# Reading a Designed Interface, One Swap at a Time

What are we trying to bind? The target is ABC-three component system middle component 6, from Acinetobacter, and the chain shown may be only one domain of it. The binder is a small protein of 81 residues with three helices. No binding has been measured here; structures and outcomes alike are a computer model's predictions.

Target sequence: MLILTERNPETSLYYLGSEILKILSEQDGDLYLSEIYKLISKKNIIGLNRVILSLDWLFMIGLVEESEQGKITLCT

Starting binder, our first baseline: MSREEAARRARYYLLFHTALEEYGLESESTSDRESAEAILRITERRLEELEAAGLPEEAEFFSKLARILRSFLDDLEAEAA

Here is the predicted structure of the unmutated complex.
């Protein structure tokens, strides 16, 4: 298993955040975390902790929102 | 966004990020289920602390995260069946 570097966590979170936004825009709807994680895992060896941290960051800056209980969508 | 709201959001990001980094360093080899359960515990603790501190907008932020994590755990159980 490839170990992800921690030297540039902001760069990693920013990049992973952009991948999450791309997935949400491509799916034309809302997704559960499990669906997002599955799609990201196809492209990257990345831990769930990092996905959740990036997602939390996207919530904090207002780019994503919970559309239904547990589902995630882009903010318009 | 107001300066006050931005400062509150930055504080939550820092608190959550610090706790998650601490957990992540200890759990790099744990299963996704164990990771989600541990993060949920951290999230629920932060929610309780924020409610006790009288910070409901911040608490709502962690309520959303807790719901997302519970849904993830439910999906893992459904796939295991």
């Amino acid at each position: 298993m490839l170990i992800l570097t921690e030297r540039n966590p902001e760069t990693s979170l920013y990049y992973l955040g952009s991948e999450i936004l791309k997935i949400l825009s491509e799916q034309d709807g809302d997704l559960y975390l499990s669906e997002i994680y599955k799609l990201i895992s196809k492209k990257n060896i990345i831990g769930l902790n990092r996905v959740i941290l990036s997602l939390d960051w996207l919530f904090m800056i207002g780019l994503v929102e919970e559309s239904e209980q547990g589902k995630i969508t882009l903010c318009t | 966004m107001s300066r006050e709201e931005a400062a509150r959001r930055a504080r939550y990001y820092l608190l959550f990020h610090t706790a998650l980094e601490e957990y992540g360093l200890e759990s790099e080899s744990t299963s996704d289920r164990e990771s989600a359960e541990a993060i949920l515990r951290i999230t629920e603790r932060r929610l309780e602390e924020l409610e006790a501190a009288g910070l409901p907008e911040e608490a709502e932020f962690f309520s959303k995260l807790a719901r997302i994590l519970r849904s993830f755990l439910d999906d893992l159980e459904a796939e295991a069946a």

What does the site look like? Much of it is helical and nonpolar: the target's L13, L33, L48, I52, L53, L55, W57, F59 and M60. Around these sit polar and charged residues, among them S34, Y37, K38, N49, R50, D56 and E66. Y32, Q69 and G70 lie in loops, and I72 in a strand. Each variant below is compared with the baseline of its moment, and a variant predicted to do better becomes the next baseline.

## 1. F72->N

When we put the F72->N variant, a change in binder helix 3, beside the baseline, how does its affinity for the target compare? It is predicted to fall far short, so the baseline stays. F72 packs against the target's L33, S34, Y37 and L48. With N72 the model can no longer place the binder reliably, so no new contacts can be read. Asparagine is polar and smaller than phenylalanine, probably a poor filling for a largely nonpolar pocket.

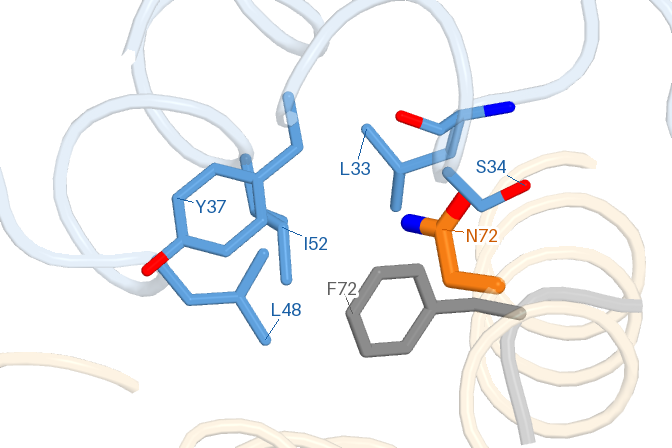
Close-up of F72->N laid onto the earlier design's pose, with the old side chain gray, the new one orange, and the target's L33, S34, Y37, L48 and I52 blue. Here and below, any dashes link polar atoms that lie close in one sampled model; the description keeps to bonds found in a majority of the models.

## 2. F61->R

Assuming the F61->R variant, also in helix 3, were built, would it beat the baseline at binding the target? Most likely, yes; the model predicts a plain gain, and R61 is carried forward. F61 only grazes the target's F59. R61 packs on D56, F59 and M60 and forms a salt bridge with D56. The likely reason is charge: a positive side chain now meets an acidic one. Elsewhere, binder L20 gains a backbone hydrogen bond to N49 and a contact with I52, and E21 gains a salt bridge with R50.

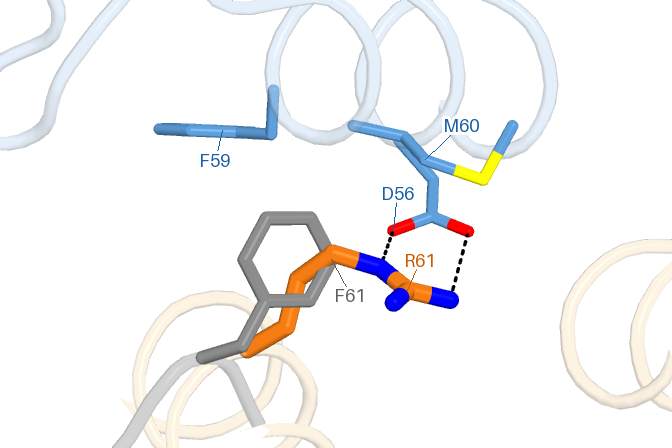
Close-up of F61->R with the target's D56, F59 and M60.

## 3. S71->A

Could S71->A, further along helix 3, weaken the interaction with the target? Unlikely; binding is predicted to stay about the same, and the baseline keeps S71. The serine just brushes the target's Y32, while A71 packs on it more firmly. Against that, L20 loses its backbone hydrogen bond to N49. Both side chains are small, which may be why so little changes.

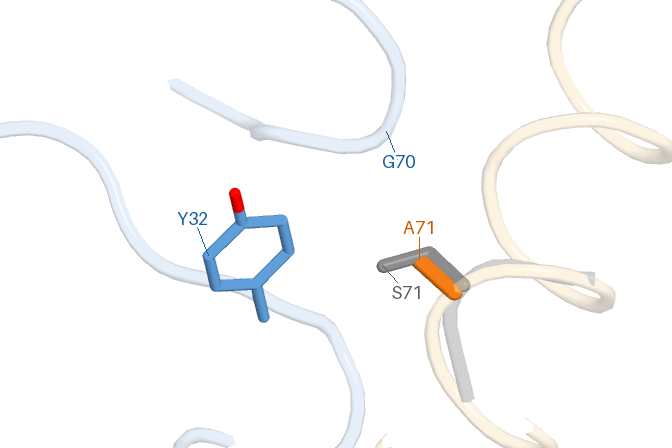
Close-up of S71->A with the target's Y32 and G70.

## 4. S35->H, A36->E and L65->G

What do S35->H and A36->E in helix 2, together with L65->G in helix 3, do to affinity for the target? They lower it, by a large predicted margin, and the baseline stands. S35 packs on the target's L48, A36 merely skims that residue, and L65 packs on D56 and F59. The variant has no trustworthy placement, so we cannot say what replaces those contacts. Glycine gives up leucine's nonpolar side chain, a plausible part of the loss, but nothing here separates the three swaps.

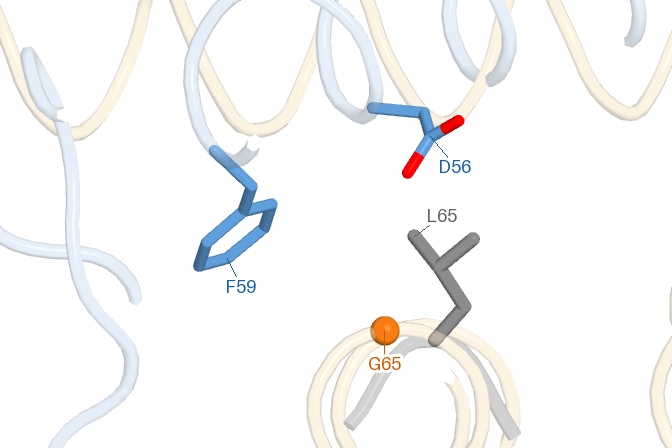
Close-up of L65->G laid onto the earlier design's pose, with the target's D56 and F59.

## 5. K64->R

True or false: K64->R, in helix 3, would cost the binder some of its binding to the target? False; binding is predicted to hold at about the same level, and K64 stays in the baseline. Lysine and arginine both pack on the target's F59 and E66, and both carry a positive charge, which probably explains the even result. Elsewhere, Y13 loses W57, F16 loses I52 and D56, and E21 picks up L53, yet the prediction hardly moves.

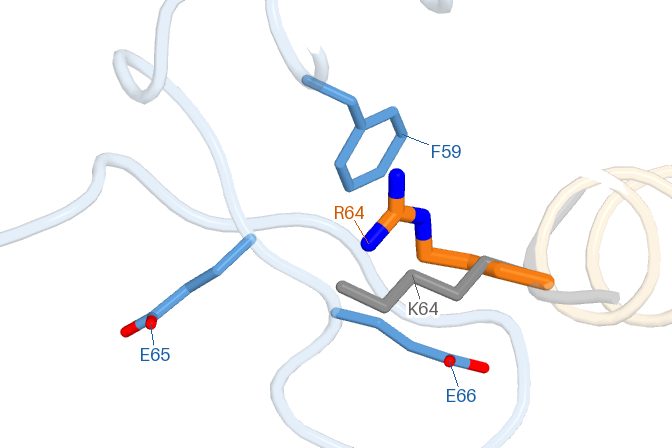
Close-up of K64->R with the target's F59, E65 and E66.

## 6. Y13->E, A36->E and K64->R

So if we introduce Y13->E in helix 1, A36->E in helix 2 and K64->R in helix 3, does binding go down? Yes, the model predicts a large drop, and the baseline is unchanged. Y13 packs on the target's W57 and M60, A36 just touches L48, and K64 packs on F59 and E66. Again the variant cannot be placed with confidence. K64->R is about neutral alone, so suspicion falls on the two glutamates, whose charge suits nonpolar surroundings badly. Which of them matters more stays open.

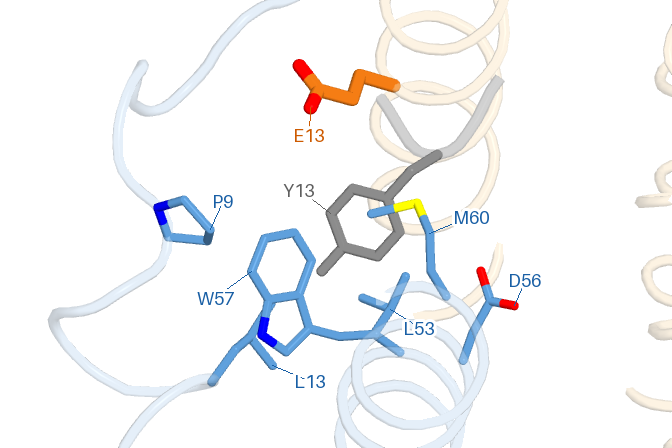
Close-up of Y13->E laid onto the earlier design's pose, with the target's P9, L13, L53, D56, W57 and M60.

## 7. D75->A

How does the D75->A variant, near the end of helix 3, compare with the baseline in affinity for the target? It is predicted to match it closely, so D75 remains. The aspartate packs on the target's S34 and hydrogen-bonds to it; A75, which has no polar group to offer, only grazes S34. Meanwhile E21 gains L53, R67 packs on E66 and S71 packs on Y32. Those gains may offset the lost hydrogen bond.

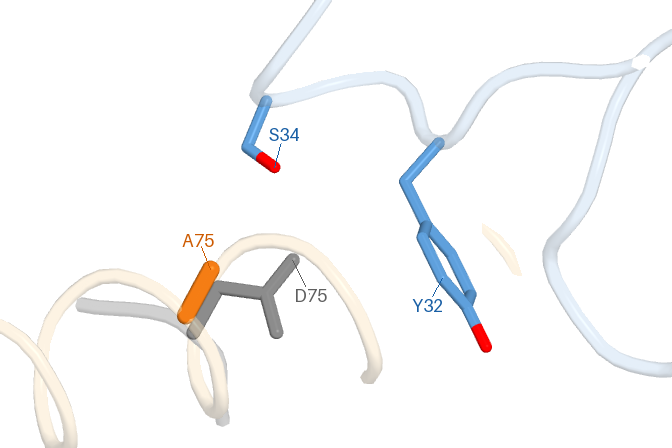
Close-up of D75->A with the target's Y32 and S34.

## 8. A36->H

Assuming the A36->H variant, a single change in helix 2, were built, would it beat the baseline at binding the target? Probably not; it is predicted to fall far short, and A36 is kept. The alanine has only a light touch on the target's L48, yet with H36 the model loses a dependable pose. Size is the likeliest reason: histidine is much bulkier than alanine, and there may be no room for it.

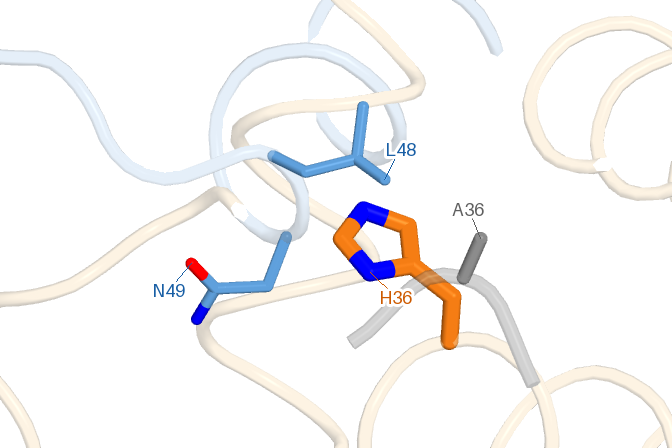
Close-up of A36->H laid onto the earlier design's pose, with the target's L48 and N49.

## 9. A10->L, Y13->F, H17->A and S35->K

Could A10->L, Y13->F and H17->A in helix 1, with S35->K in helix 2, weaken the interaction with the target? Unlikely; together they are predicted to strengthen it plainly, and all four join the baseline. L10 packs on the target's M60, which A10 only brushed. F13 keeps W57 and M60 and adds L53 and D56. A17 holds L53 and reaches I3, while K35 stays on L48.

There are costs: L20 loses its backbone hydrogen bond to N49 and its contact with I52, and E21 trades its salt bridge with R50 for a hydrogen bond to the backbone of L2. S71 now packs on Y32. A less polar helix 1 probably suits this nonpolar surface, though the four swaps share the credit.

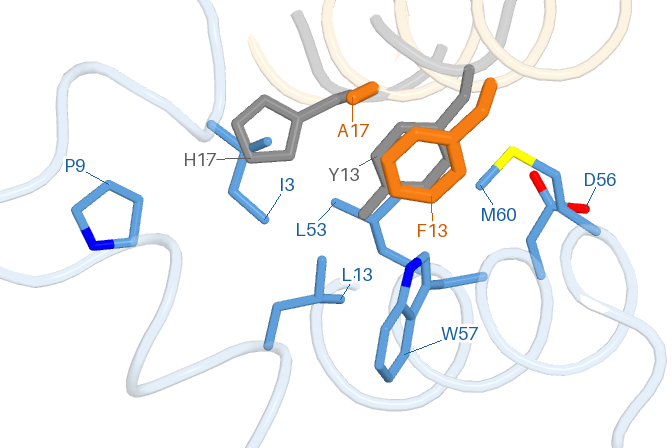
Close-up of Y13->F and H17->A with the target's I3, P9, L13, L53, D56, W57 and M60.

## 10. T18->D

What does T18->D, in helix 1, do to affinity for the target? It leaves it about unchanged, by prediction, and T18 stays. The threonine has no steady partner on the target, and D18 does little more than brush M1. E21 loses its hydrogen bond to the backbone of L2, and R61 loses F59. With so little contact at position 18, a new charge there probably has little to act on.

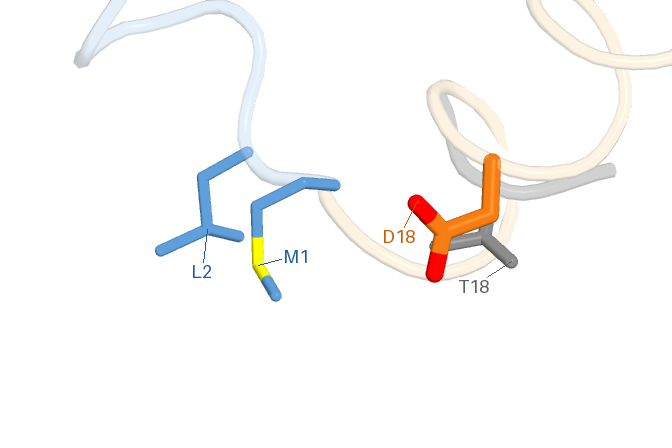
Close-up of T18->D with the target's M1 and L2.

## 11. F16->L, L25->M and F62->V

True or false: F16->L in helix 1, L25->M in the following loop and F62->V in helix 3 would cost the binder some of its binding to the target? True; a large loss is predicted, and the baseline holds. F16 packs on the target's I52 and D56, whereas L16 only grazes D56. L25's slight touch on N49 disappears, and position 62 has no steady contact before or after. E21 loses L2, and R61 loses F59 and M60. Leucine is smaller than phenylalanine and not aromatic, so it may fill the site less well, but F16->L is not tested alone.

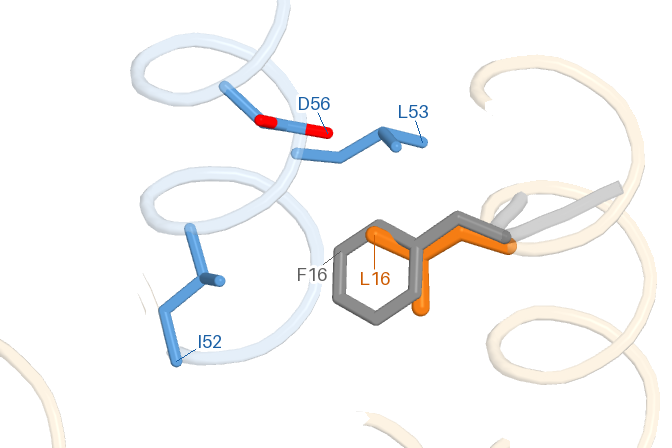
Close-up of F16->L with the target's I52, L53 and D56.

## 12. R61->H

So if we introduce R61->H in helix 3, does binding go down? Yes, a plain drop is predicted, and R61 stays. The arginine makes a salt bridge with the target's D56 and packs on F59 and M60. H61 keeps F59 and a hydrogen bond to D56 but loses M60. E21 regains its salt bridge with R50, while I68 loses L55. Histidine is mostly uncharged at neutral pH, so it is probably a weaker partner for an acid.

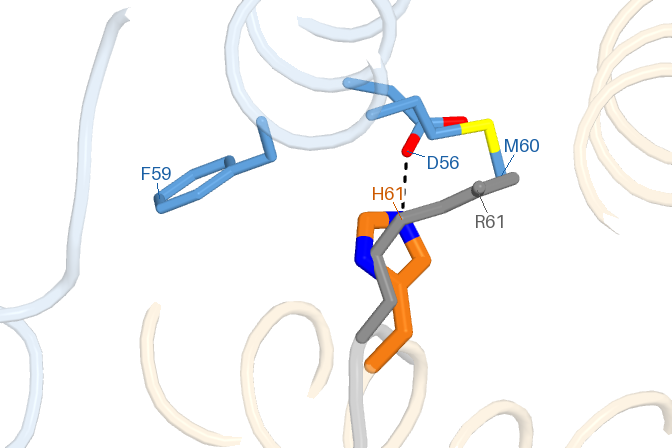
Close-up of R61->H with the target's D56, F59 and M60.

## 13. L14->I, A17->V and L20->Y

How does a variant with L14->I, A17->V and L20->Y, all in helix 1, compare with the baseline in affinity for the target? It is predicted to fall far short, and the baseline stays. I14 loses a faint touch on the target's L4. V17 gives up I3 and L53 and merely grazes M1, and Y20 trades a light touch on N49 for one on L53. Nearby, R9 loses its hydrogen bond to the backbone of M60, and F13 loses L53 and D56. Added bulk at 17 and 20 may push the helix out of place, though the swaps are not separated.

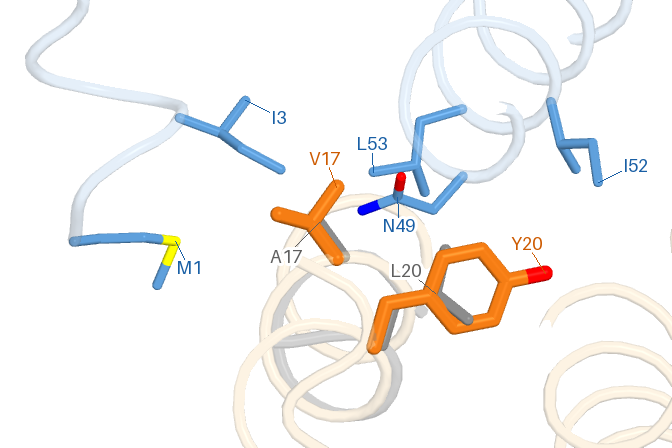
Close-up of A17->V and L20->Y with the target's M1, I3, N49, I52 and L53.

## 14. R9->E, F13->L, K64->Y and S71->L

Assuming a variant with R9->E and F13->L in helix 1, and K64->Y and S71->L in helix 3, were built, would it beat the baseline at binding the target? Probably not; a large shortfall is predicted, and none of the four is kept. R9 hydrogen-bonds to the backbone of the target's F59 and M60; E9 only packs on M60. L13 loses D56 but keeps L53, W57 and M60. Y64 keeps E66 but loses F59 and the lysine's salt bridge with E65.

L71 holds Y32 and adds G70, binder M1 reaches I61, and E26 hydrogen-bonds to N49, while I68 loses L55. Reversing the charge at position 9 is a plausible cause, but four swaps share the blame.

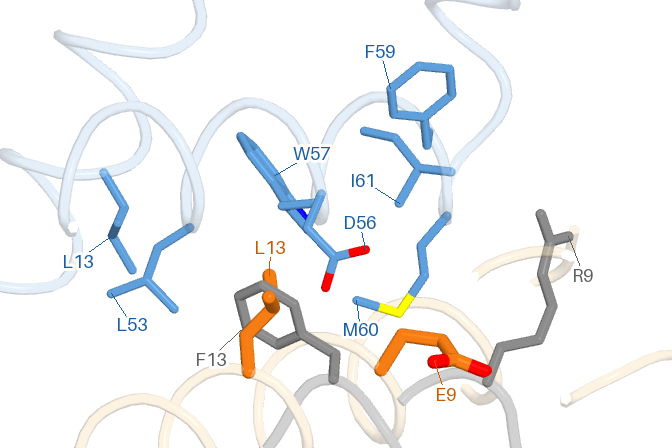
Close-up of F13->L and R9->E with the target's L13, L53, D56, W57, F59, M60 and I61.

## 15. T18->R, L20->I and L69->I

Could T18->R and L20->I in helix 1, with L69->I in helix 3, weaken the interaction with the target? Unlikely; the model expects a plain improvement, and all three enter the baseline. I20 packs on the target's L53, where L20 only touched N49. I69 stays on I52 as L69 did, R18 finds no steady contact, and I68 loses L55. The new nonpolar contact at L53 may help, but the contacts do not show how much each swap contributes.

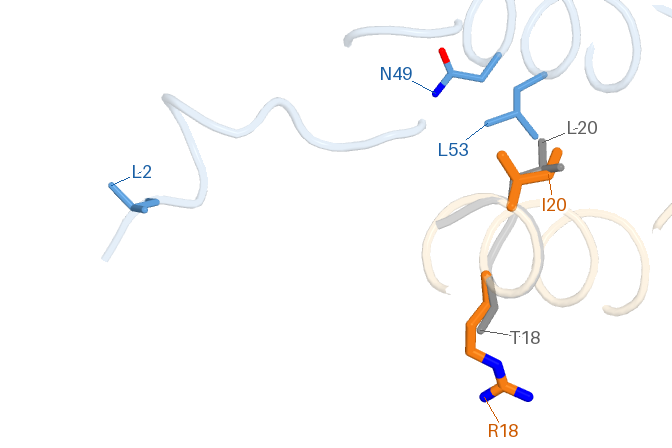
Close-up of L20->I and T18->R with the target's L2, N49 and L53.

## 16. L15->E

What does L15->E, in helix 1, do to affinity for the target? It lowers it, plainly, in the model's prediction, and L15 remains. Neither side chain has a steady contact with the target; the one recorded change is that L10 loses M60. A charge in place of a nonpolar side chain may disturb packing within the binder itself, but the contacts do not settle it.

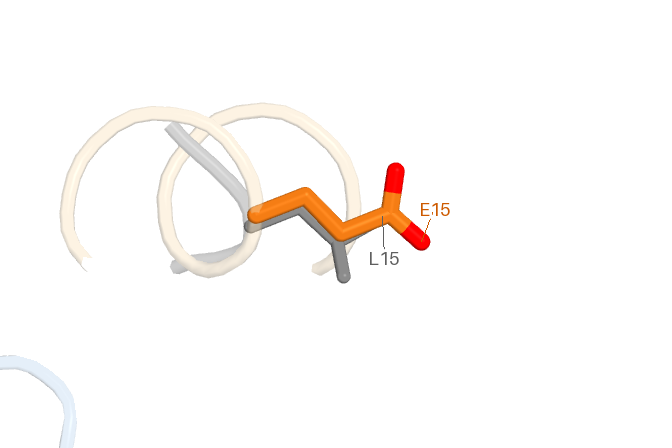
Close-up of L15->E, where no target residue is close enough to be drawn.

## 17. R9->N, L10->A, F13->L and F72->A

True or false: R9->N, L10->A and F13->L in helix 1, with F72->A in helix 3, would cost the binder some of its binding to the target? True; the predicted loss is large, and the baseline stands. R9 hydrogen-bonds to the backbone of the target's M60, and L10 packs on that residue. F13 packs on L13, L53, D56, W57 and M60, and F72 on L33, S34, Y37 and L48. The variant has no reliable pose. All four replacements are smaller, so much of the filling is probably lost, though no single swap can be blamed.

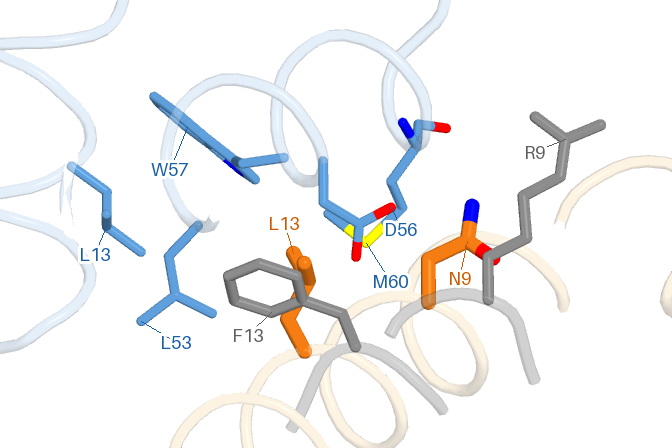
Close-up of F13->L and R9->N laid onto the earlier design's pose, with the target's L13, L53, D56, W57 and M60.

## Where the baseline ends up

Which design is the overall best? It is the one that took in R61, then L10, F13, A17 and K35, then R18, I20 and I69. It is predicted to bind far better than the start.

Final binder: MSREEAARRLRYFLLFARAIEEYGLESESTSDREKAEAILRITERRLEELEAAGLPEEAERFSKLARIIRSFLDDLEAEAA

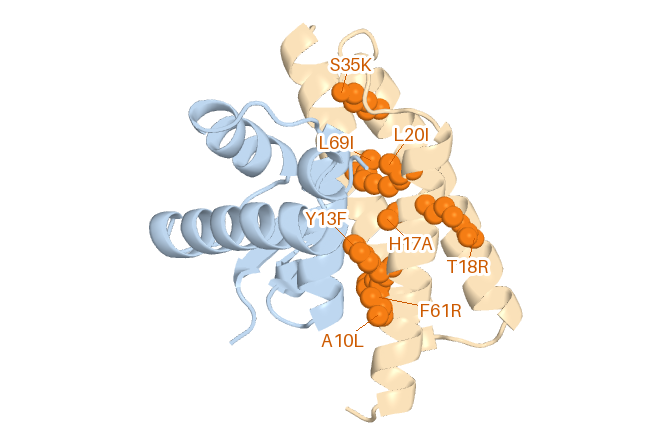
The whole final complex, with the target pale blue, the binder pale orange, and the side chains that differ from the start shown as orange spheres.

## What this target wants from a binder

Which positions carry the interface? The predictions favor a nonpolar face on helix 1, where L10, F13, F16, A17 and I20 meet the target's M60, W57, I52 and L53. Losing the aromatic ring at 13 or 16 goes with large predicted losses, though always alongside other swaps. Position 17 seems to favor a small side chain and position 20 isoleucine over tyrosine, with the same doubt.

On helix 3, F72 has the clearest case for a large nonpolar side chain: asparagine alone is predicted to ruin the fit, and alanine fails in company. I68, I69 and L65 add nonpolar contacts around it.

Where does charge belong? At position 61, arginine facing the target's D56 is predicted to beat both phenylalanine and histidine, each compared singly. R9 probably matters too, though its replacements were never tried alone. At position 64, lysine and arginine look interchangeable.

What should be avoided? The predictions warn against bulk at position 36, where histidine alone does great harm, and against an acid at 15, even though that residue does not touch the target. Positions 71 and 75 accept alanine, and 18 accepts aspartate, at little predicted cost, so the effort is better spent on the nonpolar core and the arginine beside D56.